# Substitutions in a minibinder designed against nucleotide pyrophosphohydrolase

The target was a nucleotide pyrophosphohydrolase with the sequence: MDIRQQQNELMDSIIDYLPKLIVGVSDAVSNYQSGQEGKANELMIDIVDGLKWLSEALTLTISIQKDPIDLSELHEHFNEMISAYENTDYVLLGDILEYEILPILEKWNEKLAV

The starting minibinder had the sequence: SMEFVIKLAKLQIKIAKREGAPEKQIADAEEALEVAEAAQQGMSLEDSLAEALKTGKRPERNLLERLNQ

Here is the predicted structure of the unmutated complex.
Amino acid sequence: MDIRQQQNELMDSIIDYLPKLIVGVSDAVSNYQSGQEGKANELMIDIVDGLKWLSEALTLTISIQKDPIDLSELHEHFNEMISAYENTDYVLLGDILEYEILPILEKWNEKLAV
Amino acid sequence: SMEFVIKLAKLQIKIAKREGAPEKQIADAEEALEVAEAAQQGMSLEDSLAEALKTGKRPERNLLERLNQ
Repeated sequence: MDIRQQQNELMDSIIDYLPKLIVGVSDAVSNYQSGQEGKANELMIDIVDGLKWLSEALTLTISIQKDPIDLSELHEHFNEMISAYENTDYVLLGDILEYEILPILEKWNEKLAV
Repeated sequence: SMEFVIKLAKLQIKIAKREGAPEKQIADAEEALEVAEAAQQGMSLEDSLAEALKTGKRPERNLLERLNQ
């Protein structure tokens, strides 16, 4: 399989996955806001796995993106998310997910849909 | 680029261990960190694409399973 074909297949996977990641992040936010922090933290295992994969997949496909996604939009928010989790500040973590990370993921999803 | 992939891989391991995730999930997270560190050391574009395609089904499958709980 040549590189361009691999990039096209990876982009298809990104387009398919990103809405599911958005649902997962929304669910974690709801669980943090309702005091179900244990359930939210379990979701975070898979959310972080998805953010990691998405970051690499978007990097690997940048040359075929019509309107390239700028991963740096999330970098400071990733640092804040990591710090909030490490400090067990789940109120802040939920706010970072809801007001910083989720809107950027939704914007990327709209860009990739066109 | 790989810096944040590595940071997130480390966070995933930390969360999985704190939450008492199954041993296989922790091992998978630890392997993902090793792969990310190897990629930082000079993995080719073709090899990186193949790896991302191979592992892309795991985040989707695991997330969907979690959401159905």

All structures and binding outcomes described here were predicted computationally rather than measured.

## L64I

Leu64, in binder helix 3, rested against target Lys20. Modeling suggested that, upon L64I, the binder retained its affinity for the target. Isoleucine met the same lysine, so the branching of the side chain seemed to matter little. The starting design remained the baseline, the best design so far, from which each mutant was made.

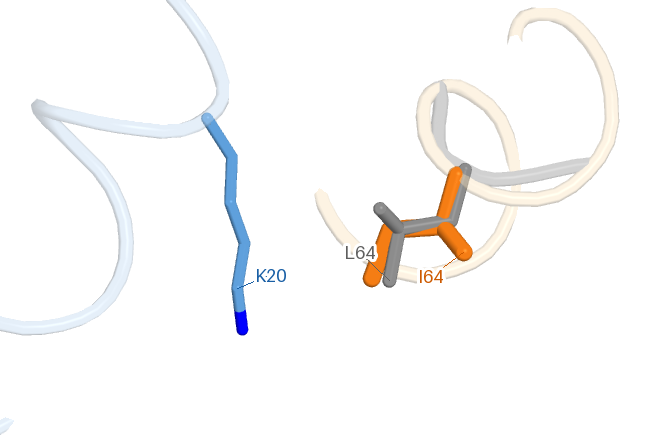
L64I beside target Lys20, with the old side chain in gray, the new one in orange and target residues in blue. Here and below, any dashes link polar atoms that lie close in one sampled model; the description keeps to bonds found in a majority of the models.

## E19K

Glu19, in binder helix 1, lay against target Asn41. Versus the baseline, E19K was predicted to bind far worse. The lysine touched target Ile45 and formed a salt bridge with target Glu42, but binder Ala16 and Gln25 both lost Ile45, and Gln25 lost its hydrogen bond to target Asp46. These losses may have outweighed the new charge pair.

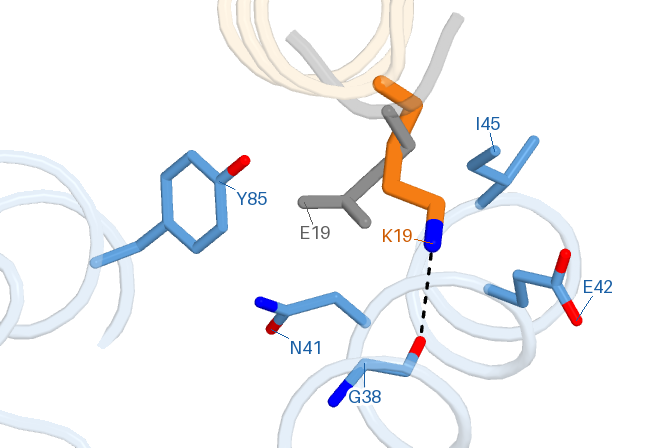
E19K with target Asn41, Glu42 and Ile45.

## E46A

Glu46, in binder helix 3, only grazed target Met1, Ile3 and Gln6. With E46A, the modeled binder appeared to bind far less tightly. The mutant could not be placed reliably on the target, and the glutamate's sparse contacts did not explain so large an effect.

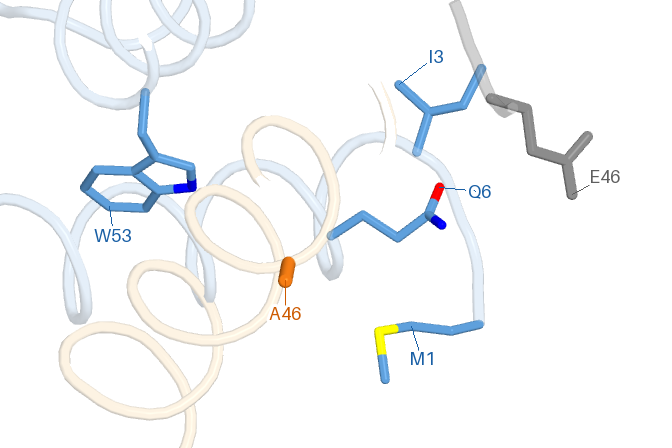
E46A superimposed on the baseline pose, with target Met1, Ile3, Gln6 and Trp53.

## Q25E

Gln25, in binder helix 2, touched target Ile45 and hydrogen-bonded to target Asp46. In mutant Q25E, predicted binding was preserved. The glutamate placed a negative charge near Asp46 and kept neither contact, which suggested that these interactions were not essential by themselves.

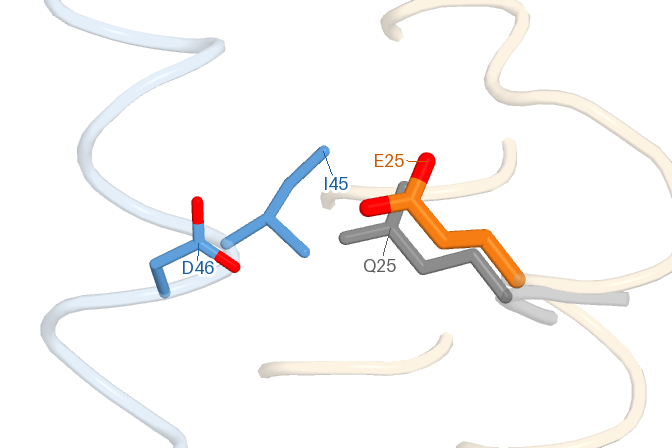
Q25E with target Ile45 and Asp46.

## Q12M

Gln12, in binder helix 1, packed against target Asp49. Modeling suggested that affinity was retained upon Q12M. Methionine lay against the same aspartate, so a flexible side chain of similar length apparently served as well without the amide.

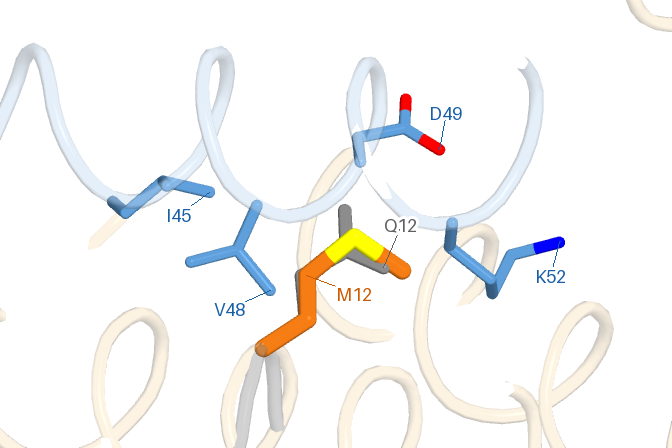
Q12M among target Ile45, Val48, Asp49 and Lys52.

## S48Y

Ser48, in binder helix 3, sat against target Leu60. Compared with the baseline, S48Y was predicted to bind much more weakly. Tyrosine kept that contact and hydrogen-bonded to target Glu56, but binder Leu45 lost target Ile3, and binder Gln25 lost target Ile45 and Asp46. The bulky ring may have altered how the helices seated on the target.

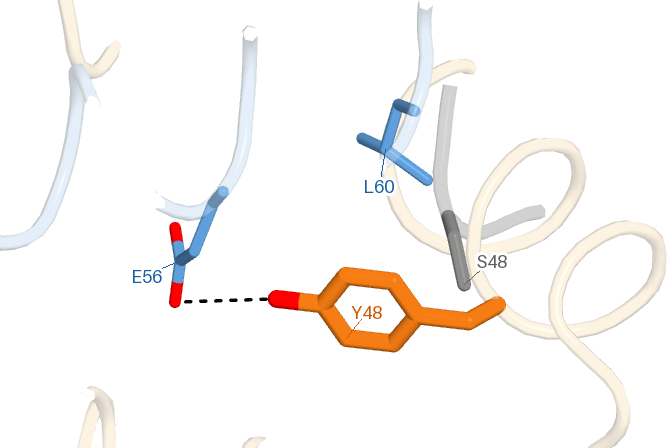
S48Y with target Glu56 and Leu60.

## E60R

Glu60, in binder helix 3, touched target Tyr17 and formed a salt bridge with target Lys20, while lying near the like charge of target Asp16. With E60R, the modeled binder appeared to bind about as tightly. Arginine kept Tyr17 and paired with Asp16 instead. Because the target offered both charges here, the reversal probably traded one salt bridge for a comparable one.

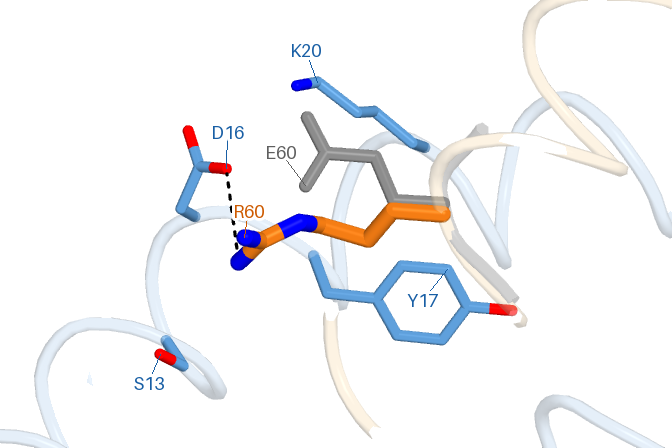
E60R with target Asp16, Tyr17 and Lys20.

## A32D

Ala32, in binder helix 2, made only marginal contact with target Lys52. In mutant A32D, predicted binding was enhanced, and this design became the baseline. Aspartate packed against Lys52 and formed a salt bridge with it, while binder Gln12 gained a hydrogen bond to the same lysine. Engaging this positive charge presumably outweighed any repulsion from nearby target Asp49.

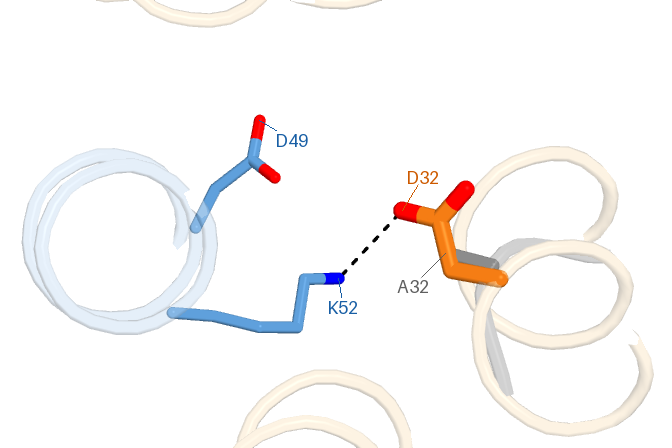
A32D with target Asp49 and Lys52.

## E46S

Binder Glu46 still lay at the fringe of target Met1, Ile3 and Gln6. Modeling suggested that, upon E46S, the binder kept its affinity. Serine packed against Ile3. Neither the length nor the charge of glutamate therefore seemed necessary. The contrast with alanine might reflect a preference for polarity, although the two substitutions were made on different baselines.

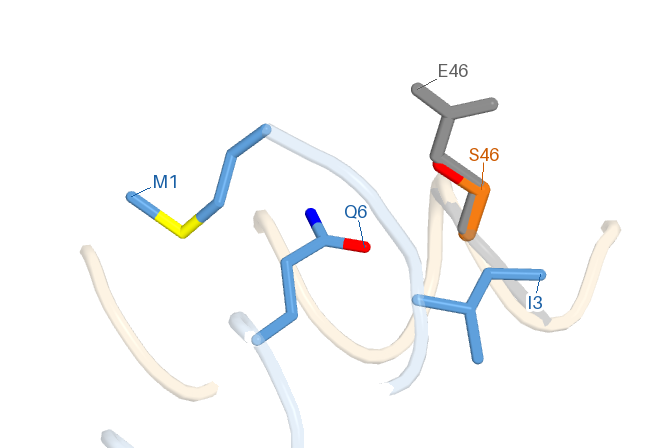
E46S with target Met1, Ile3 and Gln6.

## R58W

Arg58, in binder helix 3, formed a salt bridge with target Asp49 while lying close to the positive charge of target Lys52. Versus the baseline, R58W was predicted to bind far worse. Tryptophan settled against target Ser13 and Trp53, the salt bridge disappeared, and binder Asp32 no longer packed against Lys52. Aromatic packing was probably a poor replacement for charge pairing at this polar patch.

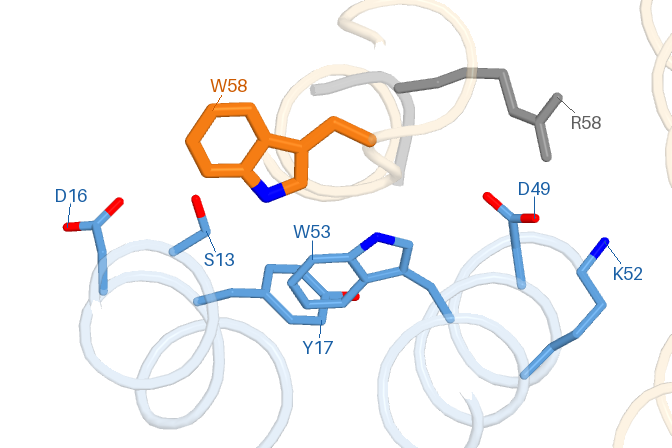
R58W with target Ser13, Asp49, Lys52 and Trp53.

## D32Y

Asp32, in binder helix 2, held target Lys52 in a salt bridge. With D32Y, the modeled binder appeared to bind much less tightly. Tyrosine still touched Lys52 and hydrogen-bonded to target Glu56, but could not supply the opposite charge. Since both alanine and tyrosine fared worse than aspartate, charge probably mattered more here than contact alone.

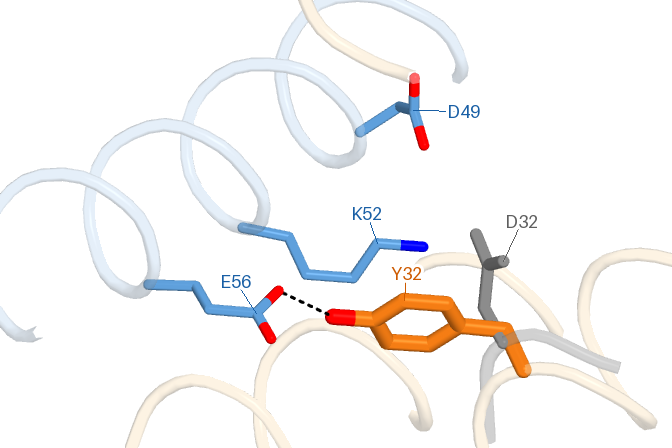
D32Y with target Asp49, Lys52 and Glu56.

## A16T

Ala16, in binder helix 1, rested on target Ile45. In mutant A16T, predicted binding was essentially unchanged. Threonine only brushed Ile45, while other helix 1 residues both gained and lost contacts. These small rearrangements may have balanced out.

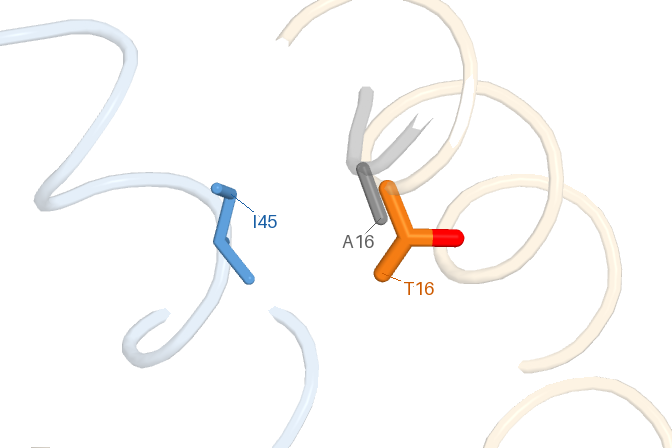
A16T beside target Ile45.

## P59S

Pro59, in binder helix 3, packed against target Tyr17, Asp49 and Trp53. Modeling suggested that, upon P59S, the binder gained affinity, and the substitution joined A32D in the baseline. Serine exchanged that packing for a hydrogen bond to Asp49. Binder Leu63 also reached target Lys20 and Leu21, and binder Glu46 gained a backbone hydrogen bond to target Gln6. The benefit may have come from the hydroxyl, a good donor to a carboxylate, or from freeing the backbone of proline's constraint.

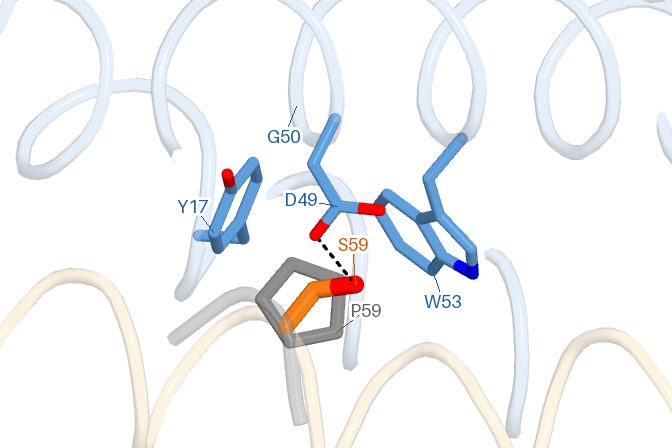
P59S with target Tyr17, Asp49 and Trp53.

## R18Q

Arg18, in binder helix 1, lay against target Tyr85. Relative to the baseline, R18Q was predicted to bind about equally well. Glutamine maintained the packing and added a hydrogen bond to the tyrosine, suggesting that this contact did not depend on a positive charge.

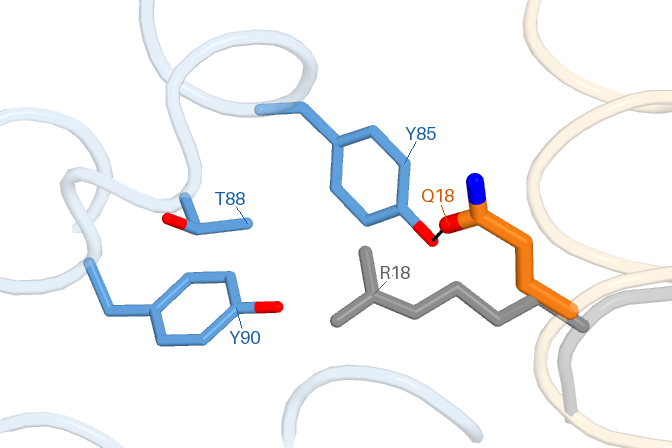
R18Q with target Tyr85, Thr88 and Tyr90.

## Q12H

Binder Gln12 now both touched target Asp49 and hydrogen-bonded to target Lys52. With Q12H, the modeled binder appeared to bind about as tightly. Histidine lost the bond to Lys52 but packed against target Ile45 and Asp49 and hydrogen-bonded to the Ile45 backbone. Together with Q12M, this pointed to a tolerant position.

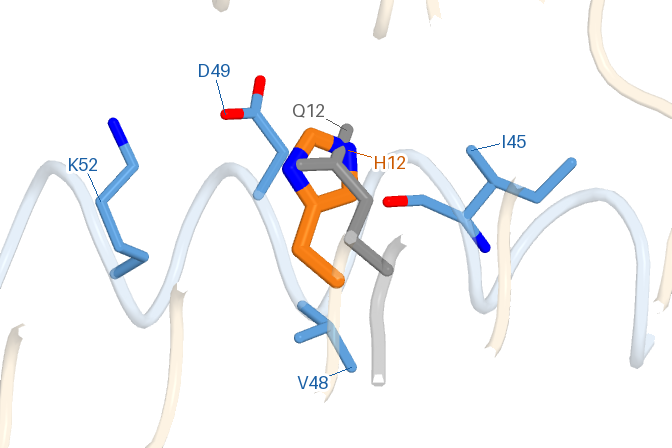
Q12H among target Ile45, Val48, Asp49 and Lys52.

## L64E

Binder Leu64 still leaned on target Lys20. In mutant L64E, predicted binding was preserved. Glutamate kept the contact and added a salt bridge, while binder Leu63 and Leu67 lost target Asp46 and Asp27, respectively. The new pair may have added little because binder Glu60 already engaged that lysine.

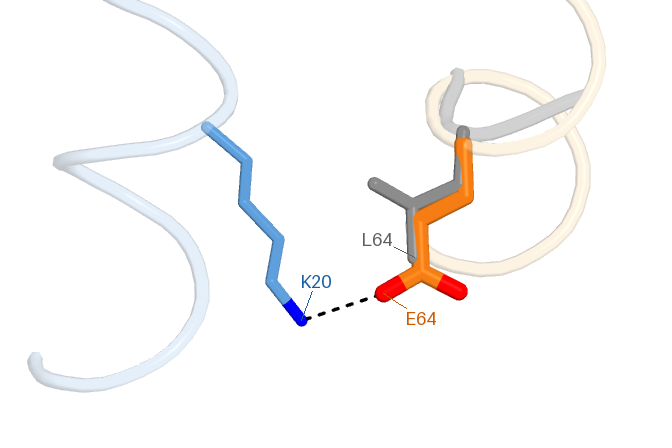
L64E beside target Lys20.

## F4W

Phe4, in binder helix 1, packed against target His75 and Phe78. Modeling suggested that the binder retained its affinity upon F4W. Tryptophan kept both partners and extended to target Asn79, which lost its hydrogen bond from binder Lys7. The site seemed to accommodate either aromatic ring.

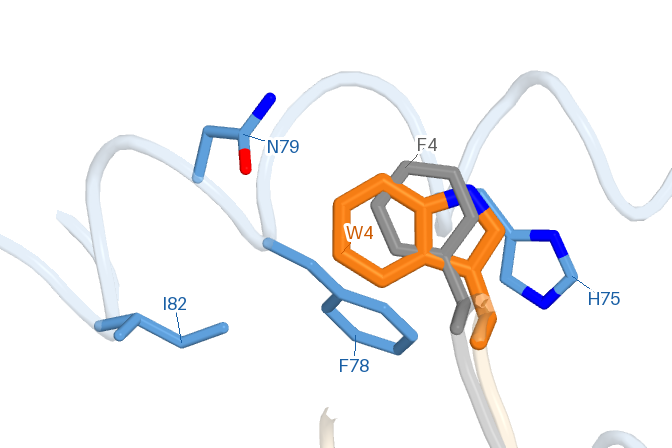
F4W with target His75, Phe78 and Asn79.

## G56N

Gly56, in binder helix 3, scarcely reached target Trp53. Versus the baseline, G56N was predicted to bind about equally well. Asparagine packed against the tryptophan, but the loss of contacts elsewhere, including that of binder Leu63 with target Leu21, may have offset any benefit.

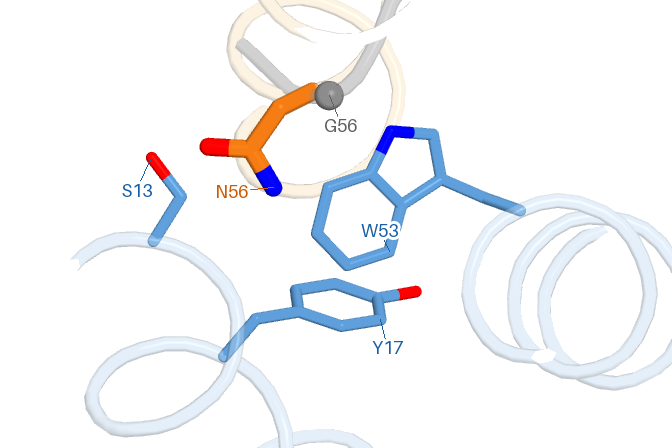
G56N with target Ser13, Tyr17 and Trp53.

## A32D/P59S

The best design overall was A32D/P59S, which was predicted to bind far better than the starting minibinder. No other substitution was carried forward.

Its sequence was: SMEFVIKLAKLQIKIAKREGAPEKQIADAEEDLEVAEAAQQGMSLEDSLAEALKTGKRSERNLLERLNQ

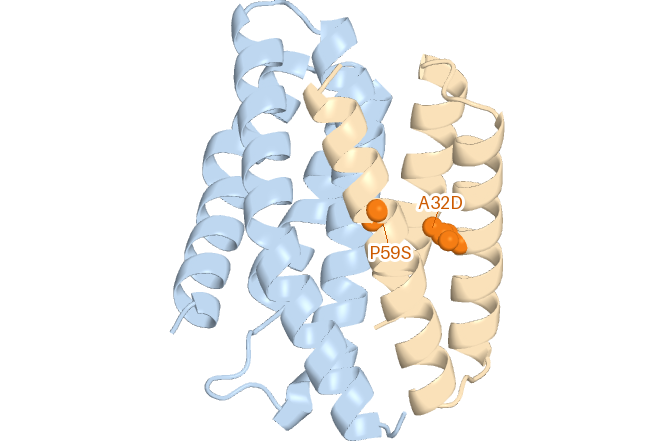
The whole A32D/P59S complex, with the target in pale blue, the binder in pale orange and the substituted side chains as orange spheres.

The predictions favored a binder that combined hydrophobic packing with polar partners for target Asp49 and Lys52. In binder helix 1, Phe4, Leu8, Leu11 and Ile15 covered a target surface that included Ile45, Val48, Phe78, Ile82 and Tyr85. In helix 3, Leu49, Ala52 and Leu53 lay along target Ile3, Gln6 and Leu10, while binder Leu63 met target Tyr17 and Leu21. Of these binder positions only Phe4 was varied, so their importance was inferred from the modeled structure.

The clearest preferences in the binder were for aspartate at position 32, facing target Lys52, and for arginine at 58 and serine at 59, both facing target Asp49. The predictions also favored a small side chain at binder position 48, glutamate over lysine at 19, and glutamate or serine over alanine at 46. Positions 4, 12, 16, 18, 25, 56, 60 and 64 tolerated the alternatives tried without clear gain. Large aromatic residues at 32, 48 and 58 were strongly disfavored despite making new contacts, and an added hydrogen bond or salt bridge did not by itself ensure tighter predicted binding.